Nanobody variants against a RelE/StbE family toxin

The target was the type II toxin-antitoxin system mRNA interferase toxin, RelE/StbE family, from Candidatus Beckwithbacteria.

Target sequence: MTGKTVKIEFSSAFSRHLKKLNPQIRKKLPALMVIFSGDPFHRRLKTHKLTGKLKDKYTFSLAPNLRIVFTFIDNNQTALFIDIGAHNQVYR

Starting nanobody (VHH), numbered sequentially: QLQLVESGGGLVQAGGSLRLSCTASGSIAAMGWFRQGPGKEREFVAVISRDGSSTYYVDSVKGRFTISRDNAKNTLYLQMNSLKSEDTAVYYCAALQKLGYWLSYWGKGTRVTVSS

Here is the predicted structure of the unmutated complex.
């Protein structure tokens, strides 16, 4: 398994939200993306699938009160990061 | 295309130490180590951000392994102390690079064998 694994893309909305985050929190994302690229469901990320009306979407933890919403595209070869929100916000 | 070259693996007795190195051919946002033990799935070991401000370790290596990087040499290190037989694995360097989208790259691995 040399070379590439899961590609990660940001939606325009995600990019705008990311720019507004506290820089200290924003700096955590690249390291978490290394973990994510090796295993999107690694325990450190606390990833889980959303249910109900948000089926086919997932979240993982960026910070204690912030989660990233993502989905898989291109036959699960790409993860698209689509939103950042507070814990109770992404579950509704 | 980014290239990653690992070195420093070998045979060591339990309780011993090894230092792994990984040299990258280009600019890197974040780097880390993964490992795959015999008959096991590949697992995350440690990751470090470009400026060193964010590090994460798998629980089983905390206090024993230290990740670091030297940006002038474009090199990632893993200092492994108090090695246990369960640390036996092929260790892979991984790196995150932005190319309009984010892409991770993996090295070929370096073998670490811990004998008891």
């Amino acid at each position: 398994m040399t070379g590439k694994t899961v590609k990660i893309e940001f939606s325009s909305a995600f990019s705008r939200h990311l720019k507004k985050l506290n820089p200290q929190i924003r700096k955590k994302l690249p390291a978490l993306m290394v973990i994510f690229s090796g295993d999107p469901f690694h325990r450190r990320l606390k990833t889980h699938k959303l249910t109900g009306k948000l089926k086919d979407k997932y979240t993982f933890s960026l910070a204690p009160n912030l989660r990233i919403v993502f989905t898989f595209i291109d036959n699960n070869q790409t993860a698209l990061f689509i939103d950042i929100g507070a814990h109770n916000q992404v579950y509704r | 295309q980014l290239q990653l070259v690992e070195s420093g693996g070998g045979l060591v007795q339990a309780g011993g130490s090894l230092r792994l190195s990984c040299t990258a051919s280009g600019s890197i946002a974040a780097m880390g180590w993964f490992r795959q033990g015999p008959g096991k799935e590949r697992e995350f070991v440690a990751v470090i951000s470009r400026d060193g401000s964010s590090t994460y370790y798998v629980d089983s290596v905390k206090g024993r392994f230290t990740i670091s990087r030297d940006n002038a040499k474009n090199t990632l290190y893993l200092q492994m102390n108090s090695l246990k037989s369960e640390d036996t694995a092929v260790y892979y360097c991984a790196a995150l690079q932005k190319l309009g989208y984010w892409l991770s790259y993996w090295g070929k691995g370096t073998r670490v064998t811990v004998s008891s």

All structures and binding outcomes below were predicted from modelled interfaces, and none was measured.

Round 1. Mutating binder Asp51 to Phe gave a variant predicted to match the starting design. Asp51 had formed a salt bridge with target Lys27, whereas Phe51 found no stable partner, suggesting that this charge pair contributed little. The starting design remained the template, the best design so far and the basis of the next round.

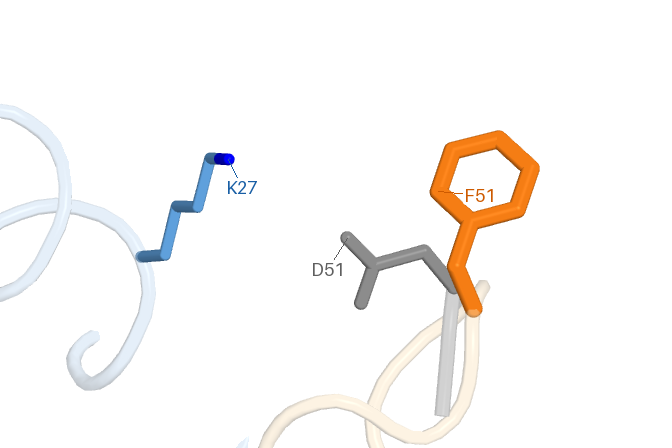
Binder Asp51 to Phe beside target Lys27, with the old side chain in gray, the new one in orange and the target in blue. Throughout, dashed lines are the polar contacts of just the one model drawn; the text goes by what most predictions agree on, which may be fewer bonds.

Round 2. Binder Ser104 to Val was predicted to be favorable for binding. Serine had hydrogen bonded to target Thr5 and Ser37, while valine packed against Val34 and Ser37 on a target helix. Covering the nonpolar Val34 plausibly outweighed the lost hydrogen bonds, which water can often replace. Val104 entered the template.

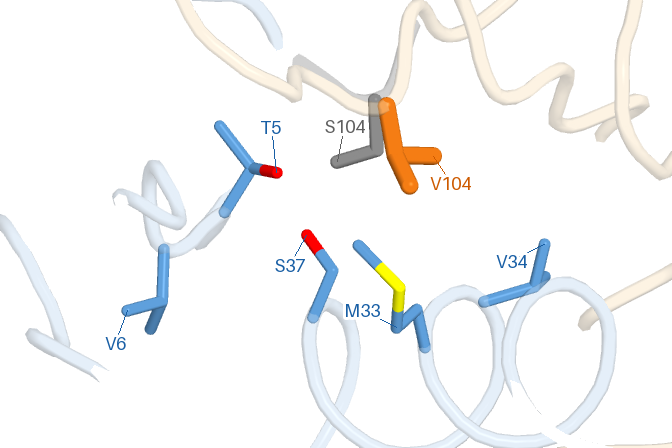
Binder Ser104 to Val with target Thr5, Val34 and Ser37.

Round 3. With binder Ser53 to Arg, the modelled complex seemed more loosely bound. Serine had grazed target Lys27; arginine made no lasting contact, and binder Asp51 lost its salt bridge to that lysine. Because losing the bridge was tolerated in round 1, repulsion between arginine and lysine may have mattered more. The mutation was dropped.

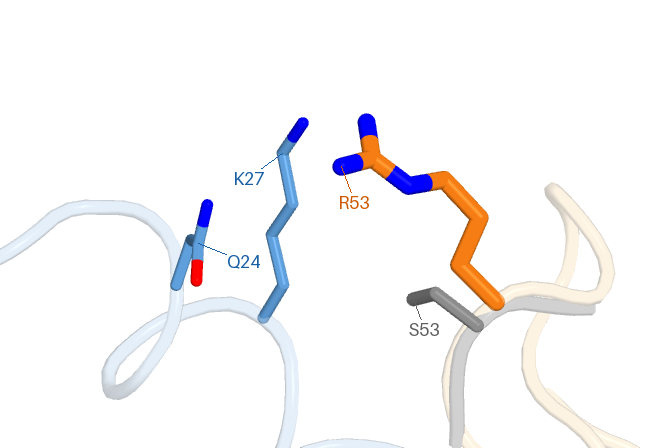
Binder Ser53 to Arg with target Gln24 and Lys27.

Round 4. The variant carrying binder Ala29 to Tyr was computed to perform about as well as the template. Both side chains only brushed target Pro30, so the ring apparently found little surface to cover, although neighboring binder Ala30 gained contact with target Ala31. The template was unchanged.

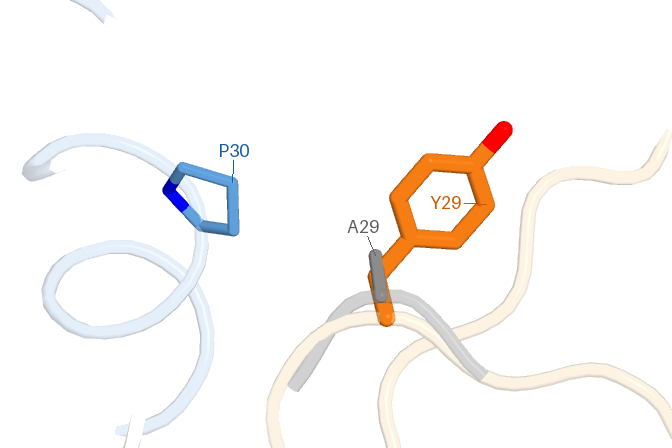
Binder Ala29 to Tyr with target Pro30.

Round 5. Binder Ala30 to Trp was predicted to be strongly unfavorable for binding. Tryptophan lay against target Pro30 as alanine had, but the nanobody shifted. Binder Phe44 lost target Ile35 and His42, binder Phe34 exchanged target Gly38 for Ile35, and binder Glu41 and Arg42 reached target Arg43 and Met1, respectively. The bulky indole probably could not fit without displacing these aromatic contacts, and Ala30 was retained.

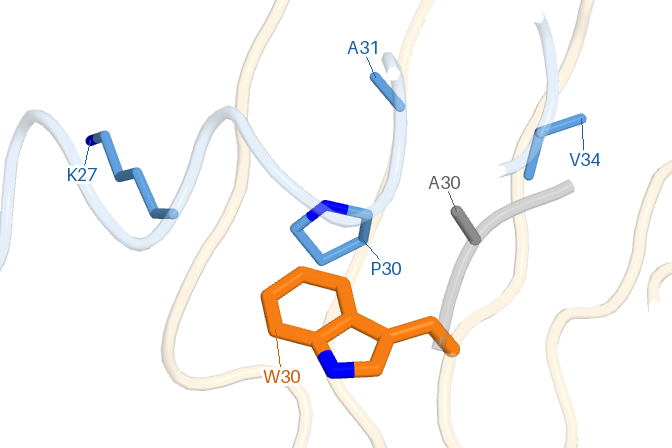
Binder Ala30 to Trp with target Lys27, Pro30, Ala31 and Val34.

Round 6. With binder Ala29 to Trp and Tyr101 to Trp, the predicted complex appeared less tightly bound. Trp29 still only skimmed target Pro30, and Trp101 kept the contact with target Lys7, while binder Val104 lost its packing against target Val34. That loss may have contributed, but the two mutations' effects could not be separated. Neither was kept.

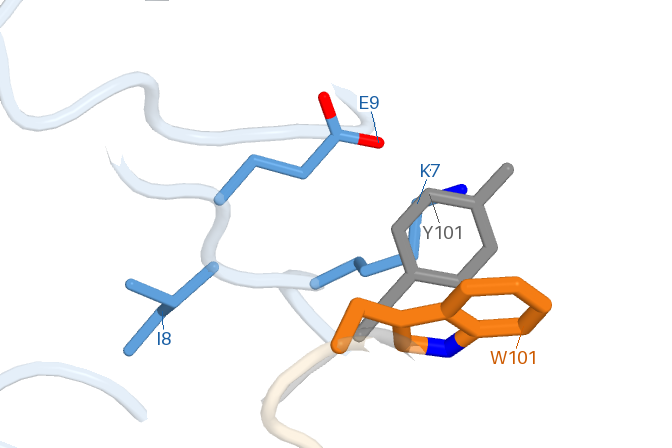
Binder Tyr101 to Trp with target Lys7, Ile8 and Glu9.

Round 7. Changing binder Leu103 to Tyr gave a design predicted to outperform the template. Leucine had rested against target Lys7, and tyrosine reached both Lys7 and Thr5. The broad ring with its polar hydroxyl probably suited these side chains, which combine hydrocarbon and polar groups. Tyr103 was carried forward.

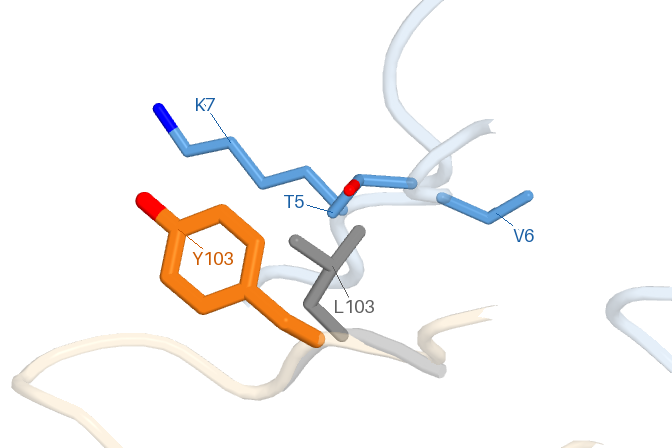
Binder Leu103 to Tyr with target Thr5, Val6 and Lys7.

Round 8. Binder Val47 to Ile together with Val104 to Tyr was highly unfavorable for predicted binding. In the template, Val47 packed against target Ala31, Val34 and Ile35, while Val104 touched target Ser37 and shared a backbone hydrogen bond with target Val6. The variant could not be placed reliably on the target. Either larger side chain might have crowded the helix, and both valines were retained.

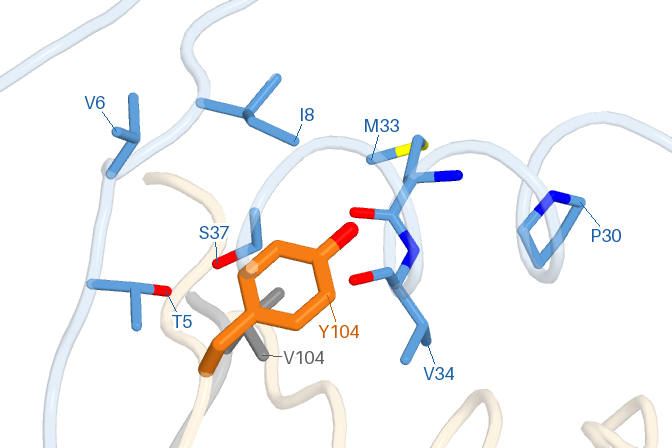
Binder Val104 to Tyr with target Val6, Met33, Val34 and Ser37.

Round 9. With binder Val47 to Leu alone, the complex was expected to be far more loosely bound. Valine had fitted against target Ala31, Val34 and Ile35, but leucine yielded no dependable binding orientation. Since both are hydrophobic, the site appeared to depend on valine's compact shape. The template stood.

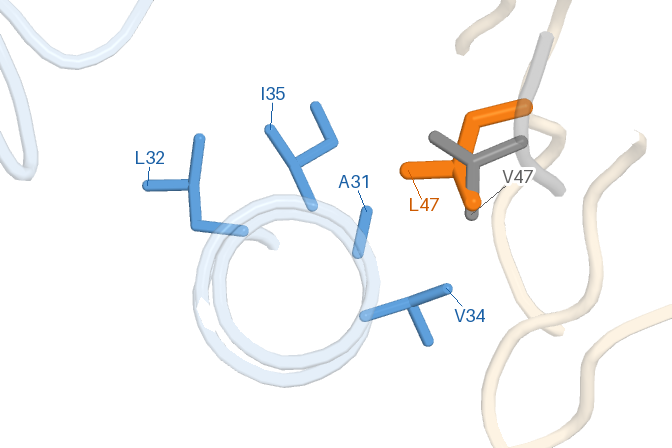
Binder Val47 to Leu with target Ala31, Leu32, Val34 and Ile35.

Round 10. The combination of binder Ala29 to Val and Met31 to Lys was predicted to underperform the template by a wide margin. Val29 turned a marginal contact with target Pro30 into packing, but Lys31 lost methionine's faint contact with target Val34, and binder Trp106 lost target Gly38. A charge near the nonpolar helix face may have been costly, although the lysine was not tested alone. Both mutations were discarded.

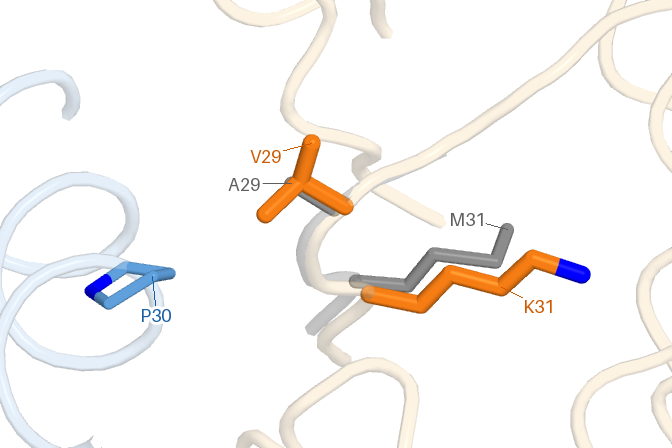
Binder Ala29 to Val and Met31 to Lys with target Pro30.

Round 11. Binder Ala30 to Tyr with Tyr101 to Asn was computed to be very unfavorable for binding. Tyr30 kept target Pro30 and added a hydrogen bond to the target Lys27 backbone, while Asn101 retained target Glu9 but lost Lys7. The nanobody moved, separating its Phe34, Val47 and Asp51 from target Gly38, Ile35 and Lys27, respectively. The resemblance to round 5 suggested crowding at position 30, without excluding an effect of Asn101. Neither mutation was adopted.

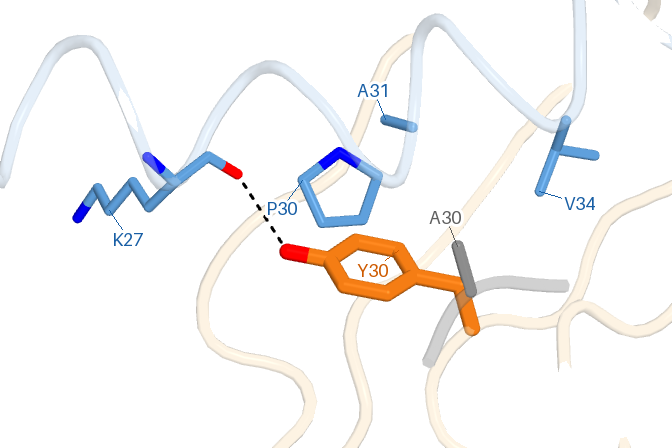
Binder Ala30 to Tyr with target Lys27, Pro30, Ala31 and Val34.

Round 12. With binder Gly32 to Thr, the modelled complex seemed much more loosely bound. Glycine had scarcely reached target Val34. Threonine packed against it, but binder Phe34 and Val47 both lost that residue, and target Ala31 exchanged binder Tyr56 for Ala30. The added side chain probably intruded on space that let its neighbors close around Val34. Gly32 was retained.

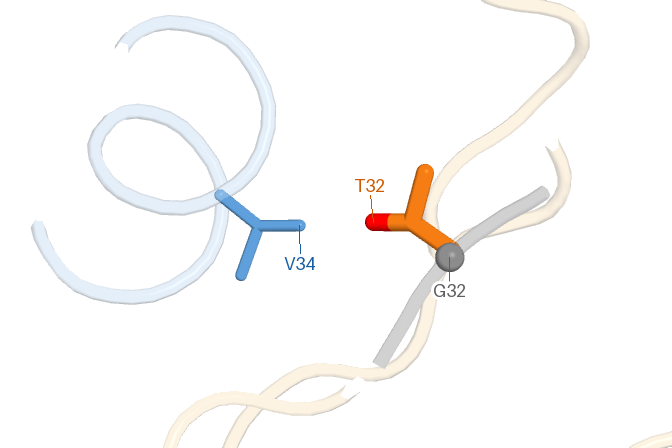
Binder Gly32 to Thr with target Val34.

Round 13. Pairing binder Thr55 to Ile with Tyr101 to Val gave a variant predicted to surpass the template. Position 55 had no persistent target contact before or after, and Val101 gave up tyrosine's packing against target Lys7 and Glu9. Elsewhere, binder Ala29, Ala30 and Phe34 gained target Pro30, Ala31 and Ile35, respectively. Binder Tyr56 lost target Ala31, and binder Trp102 lost its packing and backbone hydrogen bond with target Ile8. Closer seating on the helix may have outweighed these losses, but neither mutation could be credited alone. Both entered the template.

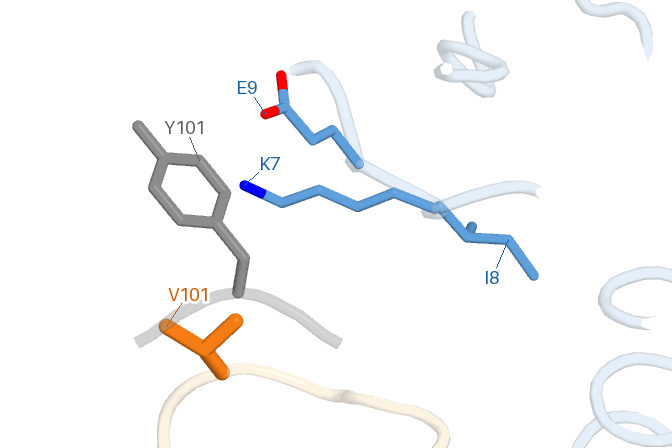
Binder Tyr101 to Val with target Lys7, Ile8 and Glu9.

Round 14. Binder Ala30 to Val combined with Ser53 to Thr was unfavorable for predicted binding. Val30 added target Val34 to alanine's contacts with Pro30 and Ala31, while Thr53, like serine, only grazed target Lys27. Binder Tyr56 and Val101 gained contacts, but binder Ala29, Phe34 and Trp102 lost target Pro30, Ile35 and Leu18, respectively. Even modest bulk at position 30 may have disturbed the fit, though Thr53 could also have contributed. The pair was set aside.

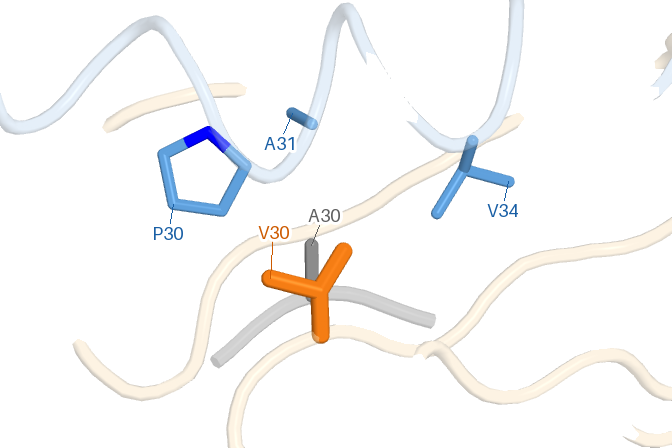
Binder Ala30 to Val with target Pro30, Ala31 and Val34.

Round 15. With binder Ala94 to Tyr, the computed complex appeared far less tightly bound. Alanine had lain just within reach of target Val34, whereas tyrosine packed against Val34 and Ser37 and hydrogen bonded to the latter. However, binder Ala29, Ala30 and Trp102 lost target Pro30, Ala31 and Leu18, respectively, suggesting that the ring wedged the surfaces apart. Ala94 was kept.

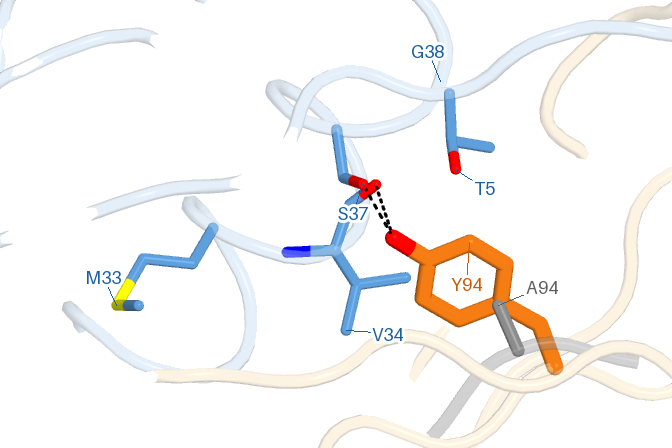
Binder Ala94 to Tyr with target Met33, Val34, Ser37 and Gly38.

Round 16. Mutating binder Trp102 to Phe gave a design predicted to fall short of the template. Tryptophan had spanned target Phe10, Leu18, Leu29, Pro30 and Met33, of which phenylalanine reached only Phe10 and Met33. Binder Trp106 also lost its hydrogen bond to target Ser37, and target Ala31 exchanged binder Ala30 for Tyr56. The smaller ring probably underfilled this hydrophobic site, and Trp102 was retained.

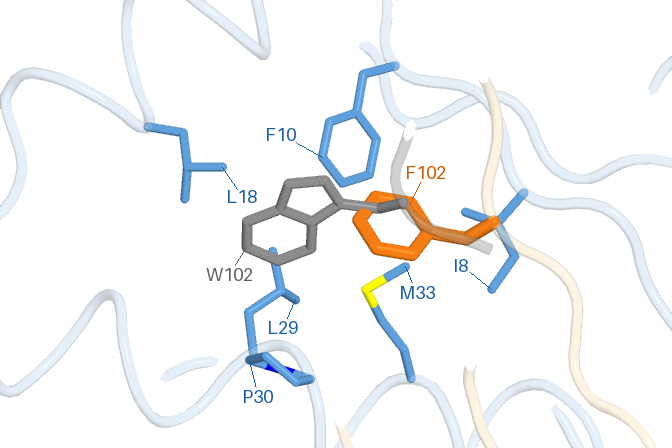
Binder Trp102 to Phe with target Phe10, Leu18, Leu29, Pro30 and Met33.

The best design in the series was the template from round 13, carrying Thr55 to Ile, Tyr101 to Val, Leu103 to Tyr and Ser104 to Val. Its interface was modelled with confidence, and its predicted binding was far better than that of the starting design.

Final sequence: QLQLVESGGGLVQAGGSLRLSCTASGSIAAMGWFRQGPGKEREFVAVISRDGSSIYYVDSVKGRFTISRDNAKNTLYLQMNSLKSEDTAVYYCAALQKLGVWYVYWGKGTRVTVSS

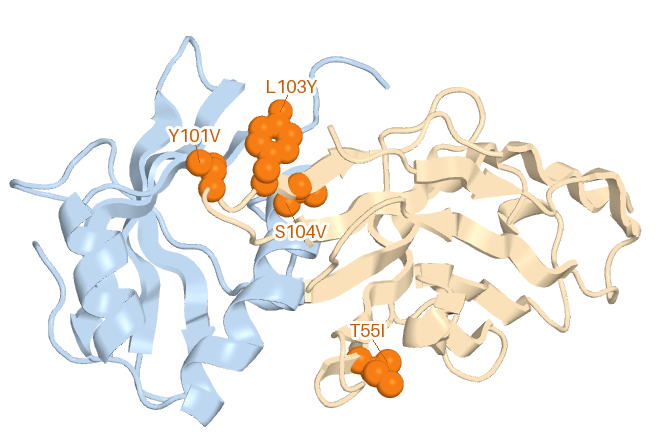
The final complex, with the target in pale blue, the binder in pale orange and the side chains that differ from the start as orange spheres.

Overall, the predictions favored a close, largely nonpolar fit along the target helix around Pro30 to Gly38. Binder Phe34, Phe44, Val47, Tyr56 and Leu96 covered this surface, with compact valine preferred at 47, while the large indole of Trp102 occupied the hydrophobic site around target Phe10, Leu18 and Met33. Tyrosine was favored at binder position 103, against target Lys7, and valine at 104, beside target Ser37, which binder Trp106 also engaged through packing and a hydrogen bond. Binder Asp51 and Asp59 paired with target Lys27 and Arg43, although the first pair appeared dispensable, as did direct contact from binder position 101.

The predictions also favored keeping binder Ala30, Gly32 and Ala94 small, since larger residues there made local contacts at the expense of packing elsewhere. They argued against leucine at 47, a smaller ring at 102, arginine at 53 and, less certainly, lysine at 31.